Substitutions in an antibody against a Bacteroidales DUF3791 protein

The target is a DUF3791 domain-containing protein from Bacteroidales, possibly a single domain of it: MSVQRKPDMQHLPPDIDRILLGGRIGIIANAIAGKLDIDSVRALELFYESETCKHLHDKTTGLYLFGDLYIAEEFLQELQKRQ

The starting antibody Fv, numbered sequentially along each chain, is: VH: EVQLVQSGPELKKPGASVKVSCKASGYNFLVYHMNWVRQAPGQGLEWMGWIDTYSGTPTYADDFKGRFVFSLDTSVSTAYLQISSLKAEDTAVYYCERFDNEGNWGQGTLVTVSS VL: DIQVTQSPSSLSASVGDRVTITCITSTDVAKMLNWYQQKPGKVPKLLISGASDLQPGVPSRFSGSGSGTDFTLTISSLQPEDVATYYCLQIYDYVLTFGQGTKVEIK

Folding the sequences together gives this model.
Amino acid sequence: MSVQRKPDMQHLPPDIDRILLGGRIGIIANAIAGKLDIDSVRALELFYESETCKHLHDKTTGLYLFGDLYIAEEFLQELQKRQ
Amino acid sequence: EVQLVQSGPELKKPGASVKVSCKASGYNFLVYHMNWVRQAPGQGLEWMGWIDTYSGTPTYADDFKGRFVFSLDTSVSTAYLQISSLKAEDTAVYYCERFDNEGNWGQGTLVTVSS
Amino acid sequence: DIQVTQSPSSLSASVGDRVTITCITSTDVAKMLNWYQQKPGKVPKLLISGASDLQPGVPSRFSGSGSGTDFTLTISSLQPEDVATYYCLQIYDYVLTFGQGTKVEIK
């Protein structure tokens, strides 16, 4: 049973939080691109529109505490379930 | 089964350095952050920080920014904690823990710093 | 940094007593709080994740409750094997924070 959690960005300056998470999203998108054999820009677009990405930004889900490859695998499971 | 096996106890003098290892097995090492936790003798647990084993990106608690360095050797599924310029107050047990909310802890490594 | 204040720092109780340990966080952490047990000379063990979710193999006399800033670990009937130090850990913020610990002893 997954628990949804809201991001709390107030513990870091807002620009630093976005920079740190932006770097992670790039790494996650590259992992996705490799697993799906698609280019990185397409992987990034798919990830930004995903529920996994929304959960990553929602600190109450706890997803952001997990590793970048874990999050990439969460996205791949979400994608599989769409079909 | 998940196992985290840490290197043995260390006896060091002030000013020296130490490198504690944490070798993981039984899972994909790259999927989970590795936490480091300190416990000084008779004291509570202190979260030192973690490292993303895929990206190699560390995060340190404020008290551990500086002399404490997390690193990895992914070819042997091993995380490292290096402490430089050792002080007597660094005497503690150092634990690695896979961050997964399942509670997979290493056995701890005692580092003793005395003259 | 989110500060975590755990109370009491120690307690002594009889076998069969109900024991309550509290953690208060300086900011709202939702249900993002874990409880750990450390028996003398042993490594810490996760008891409860997400404020209230018992780990497999943890006796049902242990329970966790709370959300936001106030959290409670309860042992409904203290047993001799429950002698340990208990820690809470907030897992909401990017920097995790342990409580100071509560040492539980038998009278």

All structures and effects on binding described here are computed estimates that have not been tested by experiment.

Does light-chain M32S impair binding to the target? No, it is predicted to improve binding. The methionine in CDR-L1 rests against target T60, whereas the small, polar serine makes no lasting contact. Elsewhere, heavy-chain F99 gains a contact with target F66, and heavy-chain S55 loses one with target I27. Removing a long, flexible side chain may let the neighboring loops settle better, though the contacts do not establish this. This candidate becomes the parent, the design on which further substitutions are made.

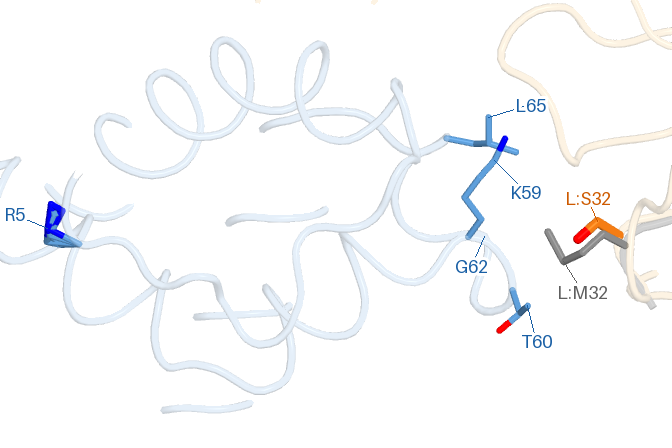
Light-chain M32S near target K59, T60 and L65, with the old side chain in gray, the new one in orange and target residues in blue. Only one of the repeated predictions is pictured each time, with dashes for its possible hydrogen bonds; a bond that most other predictions lack is treated as absent in the text.

With heavy-chain D52L + light-chain Y94G, does the antibody become less sticky toward the target? Yes, far less sticky by prediction. In the parent, heavy-chain D52 in CDR-H2 hydrogen-bonds to the backbone of target D68, and light-chain Y94 in CDR-L3 lies against target Y64 and L65. The candidate docks differently, with the leucine only grazing target E74 and Q77, and the glycine grazing target F66 and Y70. A hydrogen bond and an aromatic ring vanish together, so neither substitution can be blamed alone. Both are dropped.

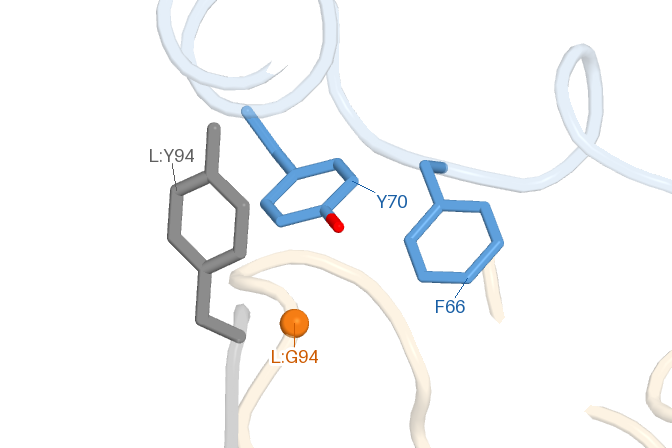
Light-chain Y94G beside target F66 and Y70, with the old binder laid onto the new pose.

Does light-chain Y94T alone improve binding? No, it makes predicted binding much worse, and the antibody no longer has a reliable modeled placement. Threonine keeps a hydroxyl group but is probably too short to cover target Y64 and L65 as the tyrosine ring does. The parent keeps its tyrosine.

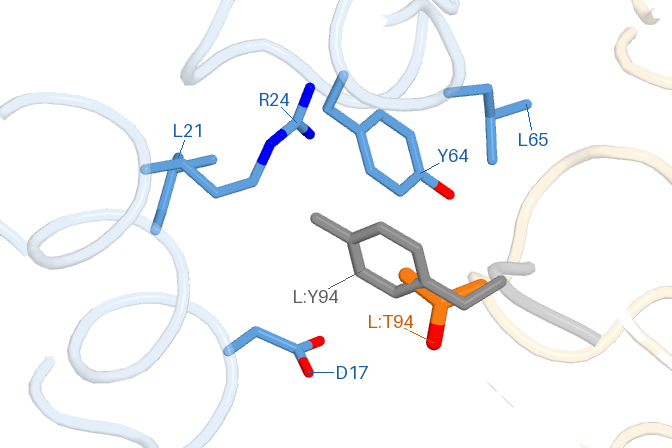
Light-chain Y94T with target Y64, L65 and nearby residues.

What is the binding outcome of heavy-chain F99L? A large predicted reduction. The phenylalanine in CDR-H3 sits against target L65 and F66, and with leucine the complex cannot be modeled with confidence. Both side chains are hydrophobic, which suggests that this patch also needs the breadth of a flat ring. The substitution is discarded.

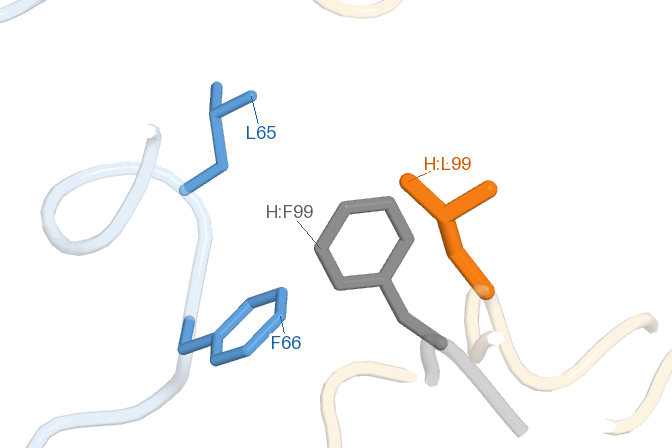
Heavy-chain F99L with target L65 and F66.

Does heavy-chain H33N impair binding? No, modeled binding improves. The histidine in CDR-H1 hydrogen-bonds to the backbone of target L65 and touches target F66 and G67. Asparagine keeps only the hydrogen bond. Meanwhile, heavy-chain S55 regains target I27, and light-chain Y94 gains a contact with target L20 and a backbone hydrogen bond to target Y64. The smaller amide may supply the useful polar bond while letting the rest of the interface seat better. This candidate is the new parent.

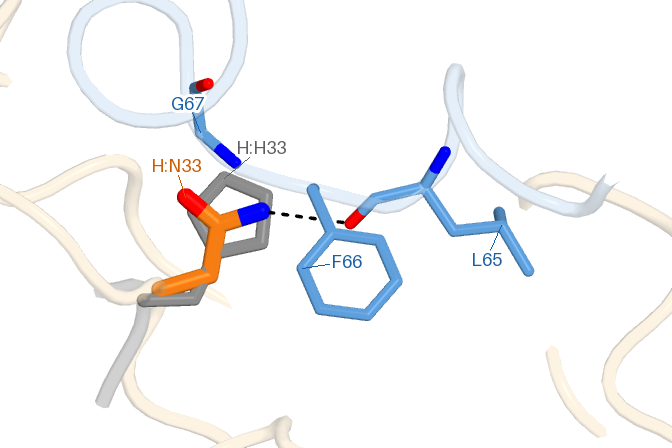
Heavy-chain H33N with target L65, F66 and G67.

Does heavy-chain Y32H + light-chain D93S leave the antibody less sticky? Yes, it is expected to be less sticky. Histidine in CDR-H1 still meets target Y70, as tyrosine did. Serine in CDR-L3 keeps the backbone hydrogen bond to target Y64 and removes a like charge near target D17, but gives up the salt bridge to target K59. Light-chain Y94 also loses its bond to target Y64, and light-chain L96 its contact with target L65. The missing salt bridge is a plausible cause, although the histidine may contribute. The parent stands.

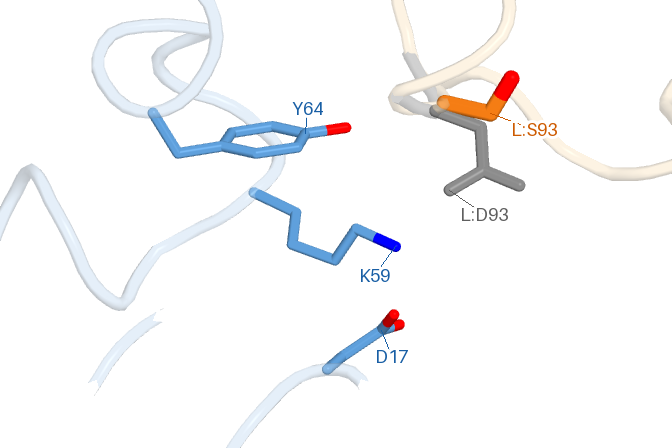
Light-chain D93S with target D17, K59 and Y64.

Does heavy-chain F99W + light-chain V29I improve binding? Yes, according to the prediction. Tryptophan meets the same target L65 and F66 as phenylalanine, but offers them a broader ring system. Light-chain position 29 in CDR-L1 has no stable target contact as either valine or isoleucine, and light-chain Y94 loses its contact with target L20. This candidate alone cannot divide the credit, and both substitutions pass into the new parent.

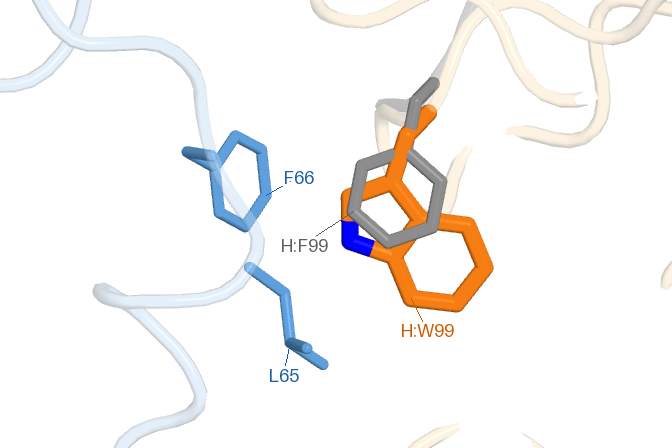
Heavy-chain F99W with target L65 and F66.

What happens to binding with the reversion heavy-chain W99F? A predicted reduction. Phenylalanine still touches target L65 and F66, and light-chain I29 stays in place, so this comparison isolates the benefit of tryptophan. Its larger surface probably covers the same two hydrophobic residues more fully. Tryptophan stays.

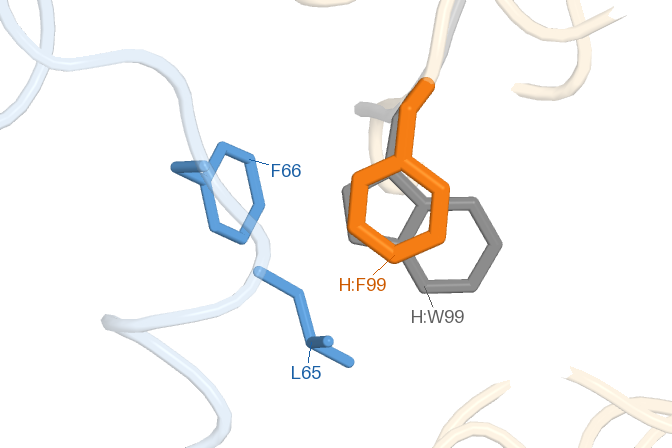
Heavy-chain W99F with target L65 and F66.

Does heavy-chain N101S impair binding? No, predicted binding is left essentially intact. The asparagine in CDR-H3 only brushes target F66, and serine makes no consistent contact, so there appears to be little to lose. With no clear gain either, the parent is retained.

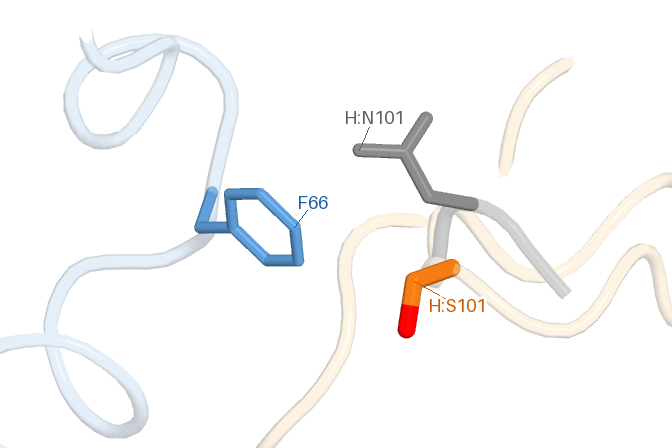
Heavy-chain N101S near target F66.

With heavy-chain W99N, does the antibody become less sticky? Yes, the model makes it much less sticky. Asparagine forms a hydrogen bond to the backbone of target L65, but the ring's packing against target L65 and F66 is gone, and heavy-chain D52 loses contact with target G67. One polar bond seems a poor exchange for covering a hydrophobic patch, consistent with the earlier preference for large rings here. The candidate is set aside.

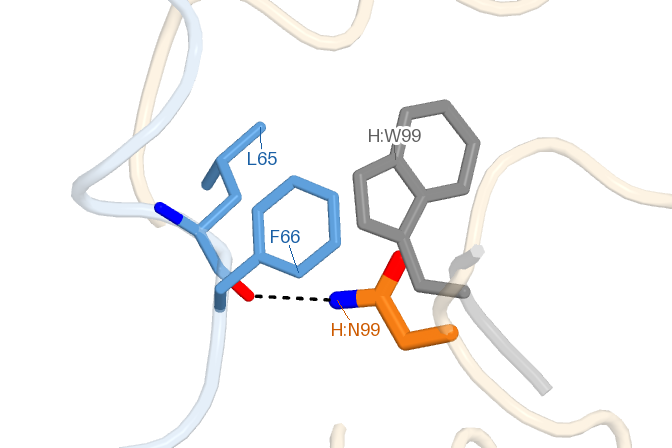
Heavy-chain W99N with target L65 and F66.

Does light-chain Y94W improve binding? No, the predicted effect is roughly neutral. Like tyrosine, tryptophan lies against target Y64 and bonds to it through the backbone. Taken with the threonine result, this suggests that the position needs a large aromatic side chain, but gains nothing from a second ring. The parent keeps tyrosine.

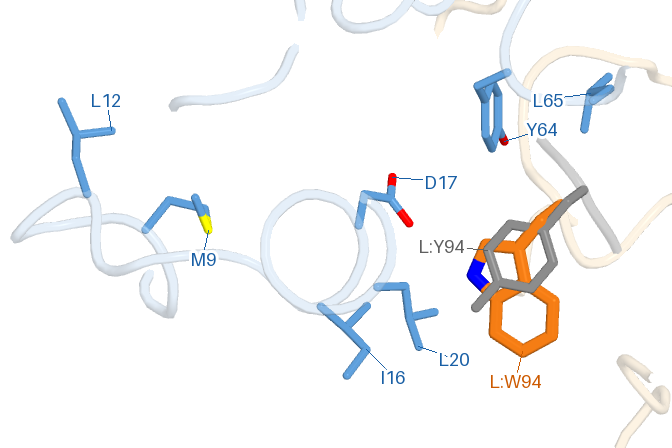
Light-chain Y94W with target L20, Y64, L65 and their neighbors.

What is the binding outcome of heavy-chain D100S? No meaningful shift is predicted. Aspartate and serine both just skim target F66, so the negative charge seems to matter little at this part of CDR-H3. Being next in sequence to an important residue does not make a position important itself. The parent is unchanged.

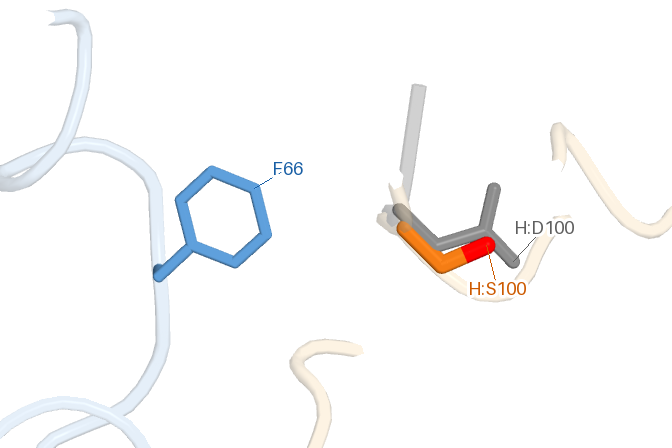
Heavy-chain D100S near target F66.

Does light-chain Y92K + D93L impair binding? Yes, predicted binding is severely impaired. Both CDR-L3 positions keep their backbone hydrogen bonds to target Y64, but the tyrosine's contact with target K59 and the aspartate's salt bridge to it both disappear. Light-chain A30 also loses target T60. The new lysine may additionally repel target K59, though the two substitutions cannot be separated here. Neither is kept.

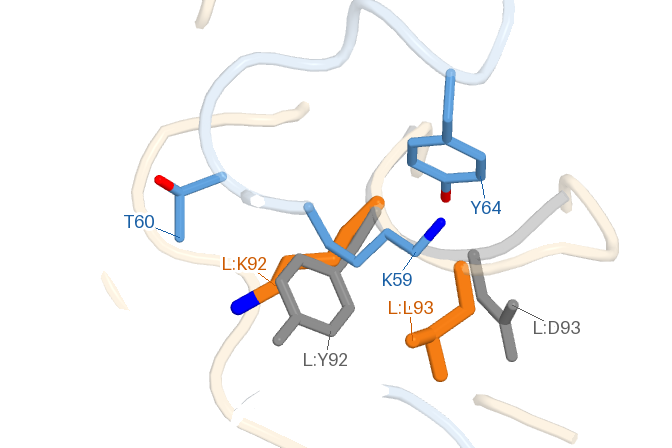
Light-chain Y92K + D93L with target K59, T60 and Y64.

Does heavy-chain D52K + W99F make the antibody less sticky? Yes, far less sticky in the prediction, and no dependable docking emerges. In the parent, heavy-chain D52 touches target G67 and bonds to the backbone of target D68, while heavy-chain W99 covers target L65 and F66. The reversion to phenylalanine was less damaging alone, so lysine probably adds to the loss. Its charge might seem to suit target D68, but it cannot accept a hydrogen bond as aspartate can. The parent stays.

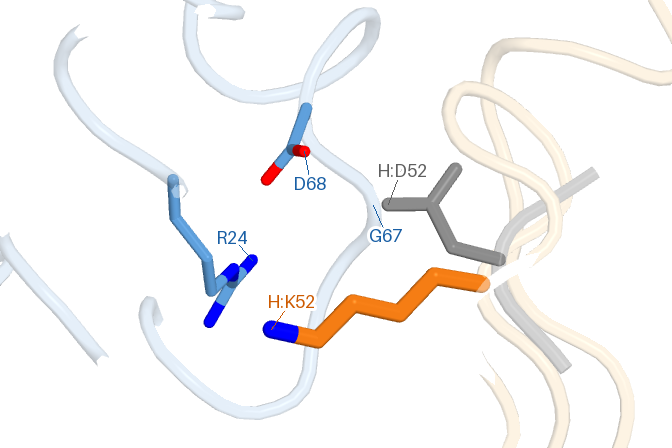
Heavy-chain D52K with target R24, G67 and D68, with the candidate laid onto the earlier design's pose.

Does light-chain Y92H improve binding? No, it makes computed binding worse. Tyrosine leans on target K59 and bonds through its backbone to target Y64, whereas histidine only grazes target Y64. Light-chain I91 picks up a backbone bond to that residue, but light-chain Y94 loses its own, and light-chain A30 leaves target T60. The larger tyrosine ring may help hold CDR-L3 in register by resting on the lysine's hydrocarbon stem. Tyrosine is retained.

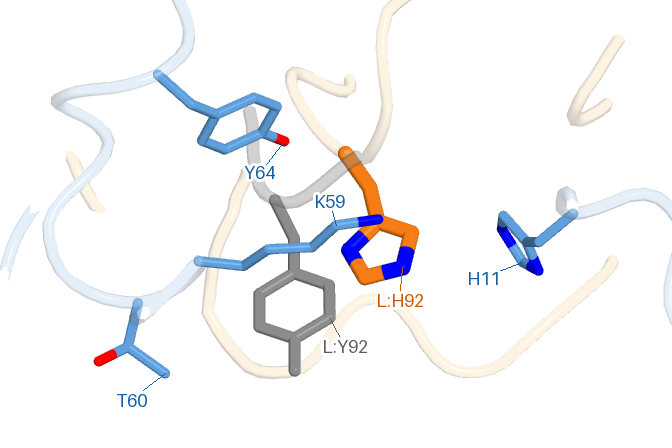
Light-chain Y92H with target K59, T60 and Y64.

What is the binding outcome of heavy-chain D52E? A predicted reduction. Glutamate reaches target R24 and forms a salt bridge, but gives up the contact with target G67 and the bond to the backbone of target D68, while remaining near that residue's negative charge. Heavy-chain N33 gains a bond to the backbone of target F66, yet heavy-chain V31 and Y54 lose target L69 and A31, respectively. Aspartate's short reach appears to matter more than charge alone, and it stays.

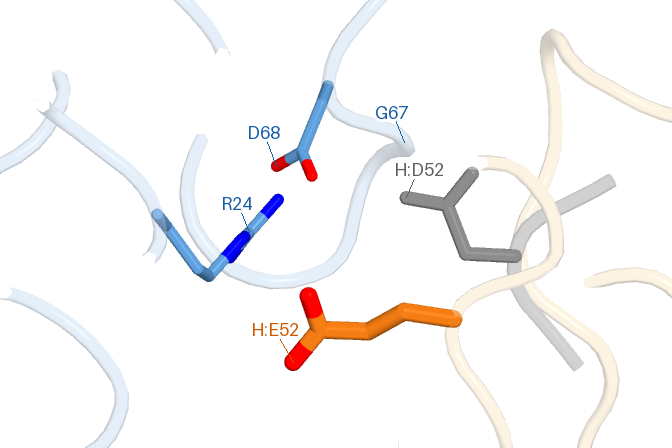
Heavy-chain D52E with target R24, G67 and D68.

Does heavy-chain D52F impair binding? Yes, a large loss is predicted. Phenylalanine lies against target R24 and G67 and removes the like-charge pairing, but cannot hydrogen-bond to the backbone of target D68. Light-chain D93 also loses its salt bridge to target K59, and light-chain Y94 its bond to target Y64, suggesting that the bulky ring disturbs the fit across both chains. It is not adopted.

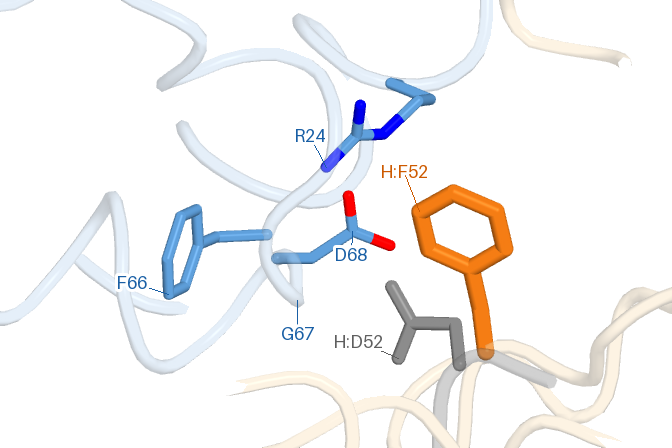
Heavy-chain D52F with target R24, F66, G67 and D68.

With heavy-chain D52Y, does the antibody become less sticky? Yes, it is predicted to be less sticky. Tyrosine rests on target R24 in place of aspartate's contacts with target G67 and D68, and the pose shifts. Heavy-chain V31 gains a backbone bond to target G67, and heavy-chain Y32 and N33 gain contacts with target F66. However, heavy-chain V31 loses target L69, and light-chain Y94 loses its bond to target Y64. The new contacts may explain why the loss is milder than with phenylalanine, but the parent keeps aspartate.

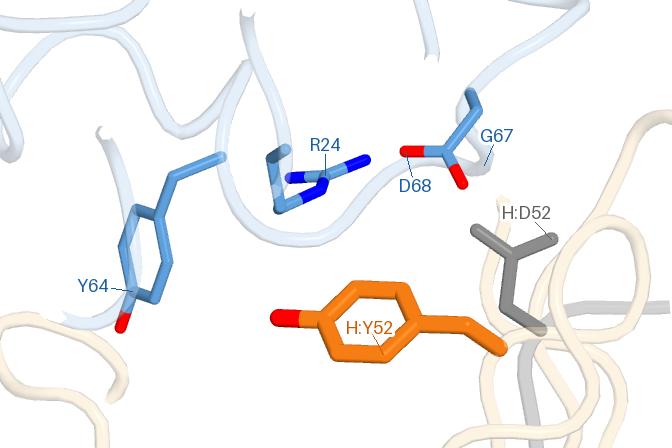
Heavy-chain D52Y with target R24, Y64, G67 and D68.

The best design overall carries heavy-chain H33N + F99W and light-chain V29I + M32S. It is predicted to bind far better than the starting antibody, with a confidently modeled interface.

Its sequence is: VH: EVQLVQSGPELKKPGASVKVSCKASGYNFLVYNMNWVRQAPGQGLEWMGWIDTYSGTPTYADDFKGRFVFSLDTSVSTAYLQISSLKAEDTAVYYCERWDNEGNWGQGTLVTVSS VL: DIQVTQSPSSLSASVGDRVTITCITSTDIAKSLNWYQQKPGKVPKLLISGASDLQPGVPSRFSGSGSGTDFTLTISSLQPEDVATYYCLQIYDYVLTFGQGTKVEIK

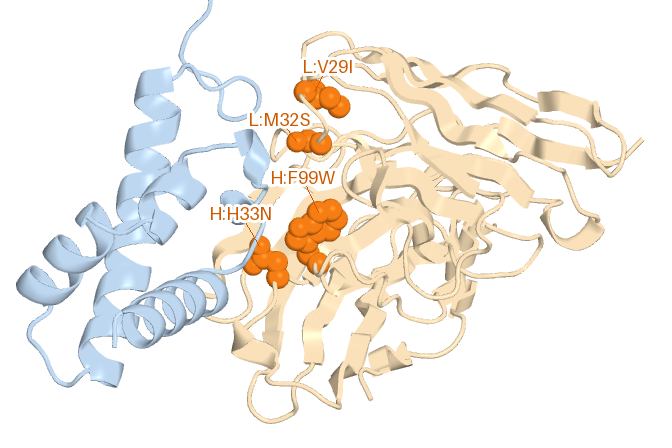
The final complex, with the target in pale blue, the antibody in pale orange and the side chains that differ from the start as orange spheres.

The predictions favor a binder that covers target L65 and F66, where a helix gives way to a short loop, with a broad aromatic side chain. Tryptophan does best at heavy-chain 99, phenylalanine less well, and leucine and asparagine poorly. Beside it, they favor short polar residues that bond to the target's backbone: asparagine at heavy-chain 33 for target L65, and aspartate at heavy-chain 52 for target D68, despite the like charge. Heavy-chain V31, Y32, W50, Y54 and S55 add contacts with target I27, A31, L65, L69 and Y70, although their individual contributions are not isolated.

On the light chain, the predictions favor CDR-L3 backbone bonds to target Y64, supported by tyrosine at 92 and tyrosine or tryptophan at 94. Aspartate at light-chain 93 seems worth keeping for its salt bridge to target K59, though it is only ever changed alongside another residue. Serine is preferred to methionine at light-chain 32, while heavy-chain 100 and 101 each tolerate serine. The changes to avoid are shrinking the aromatics at heavy-chain 99 and light-chain 92 and 94, stripping target K59 of its partners, and putting a longer or bulkier residue at heavy-chain 52, even one that offers a new salt bridge.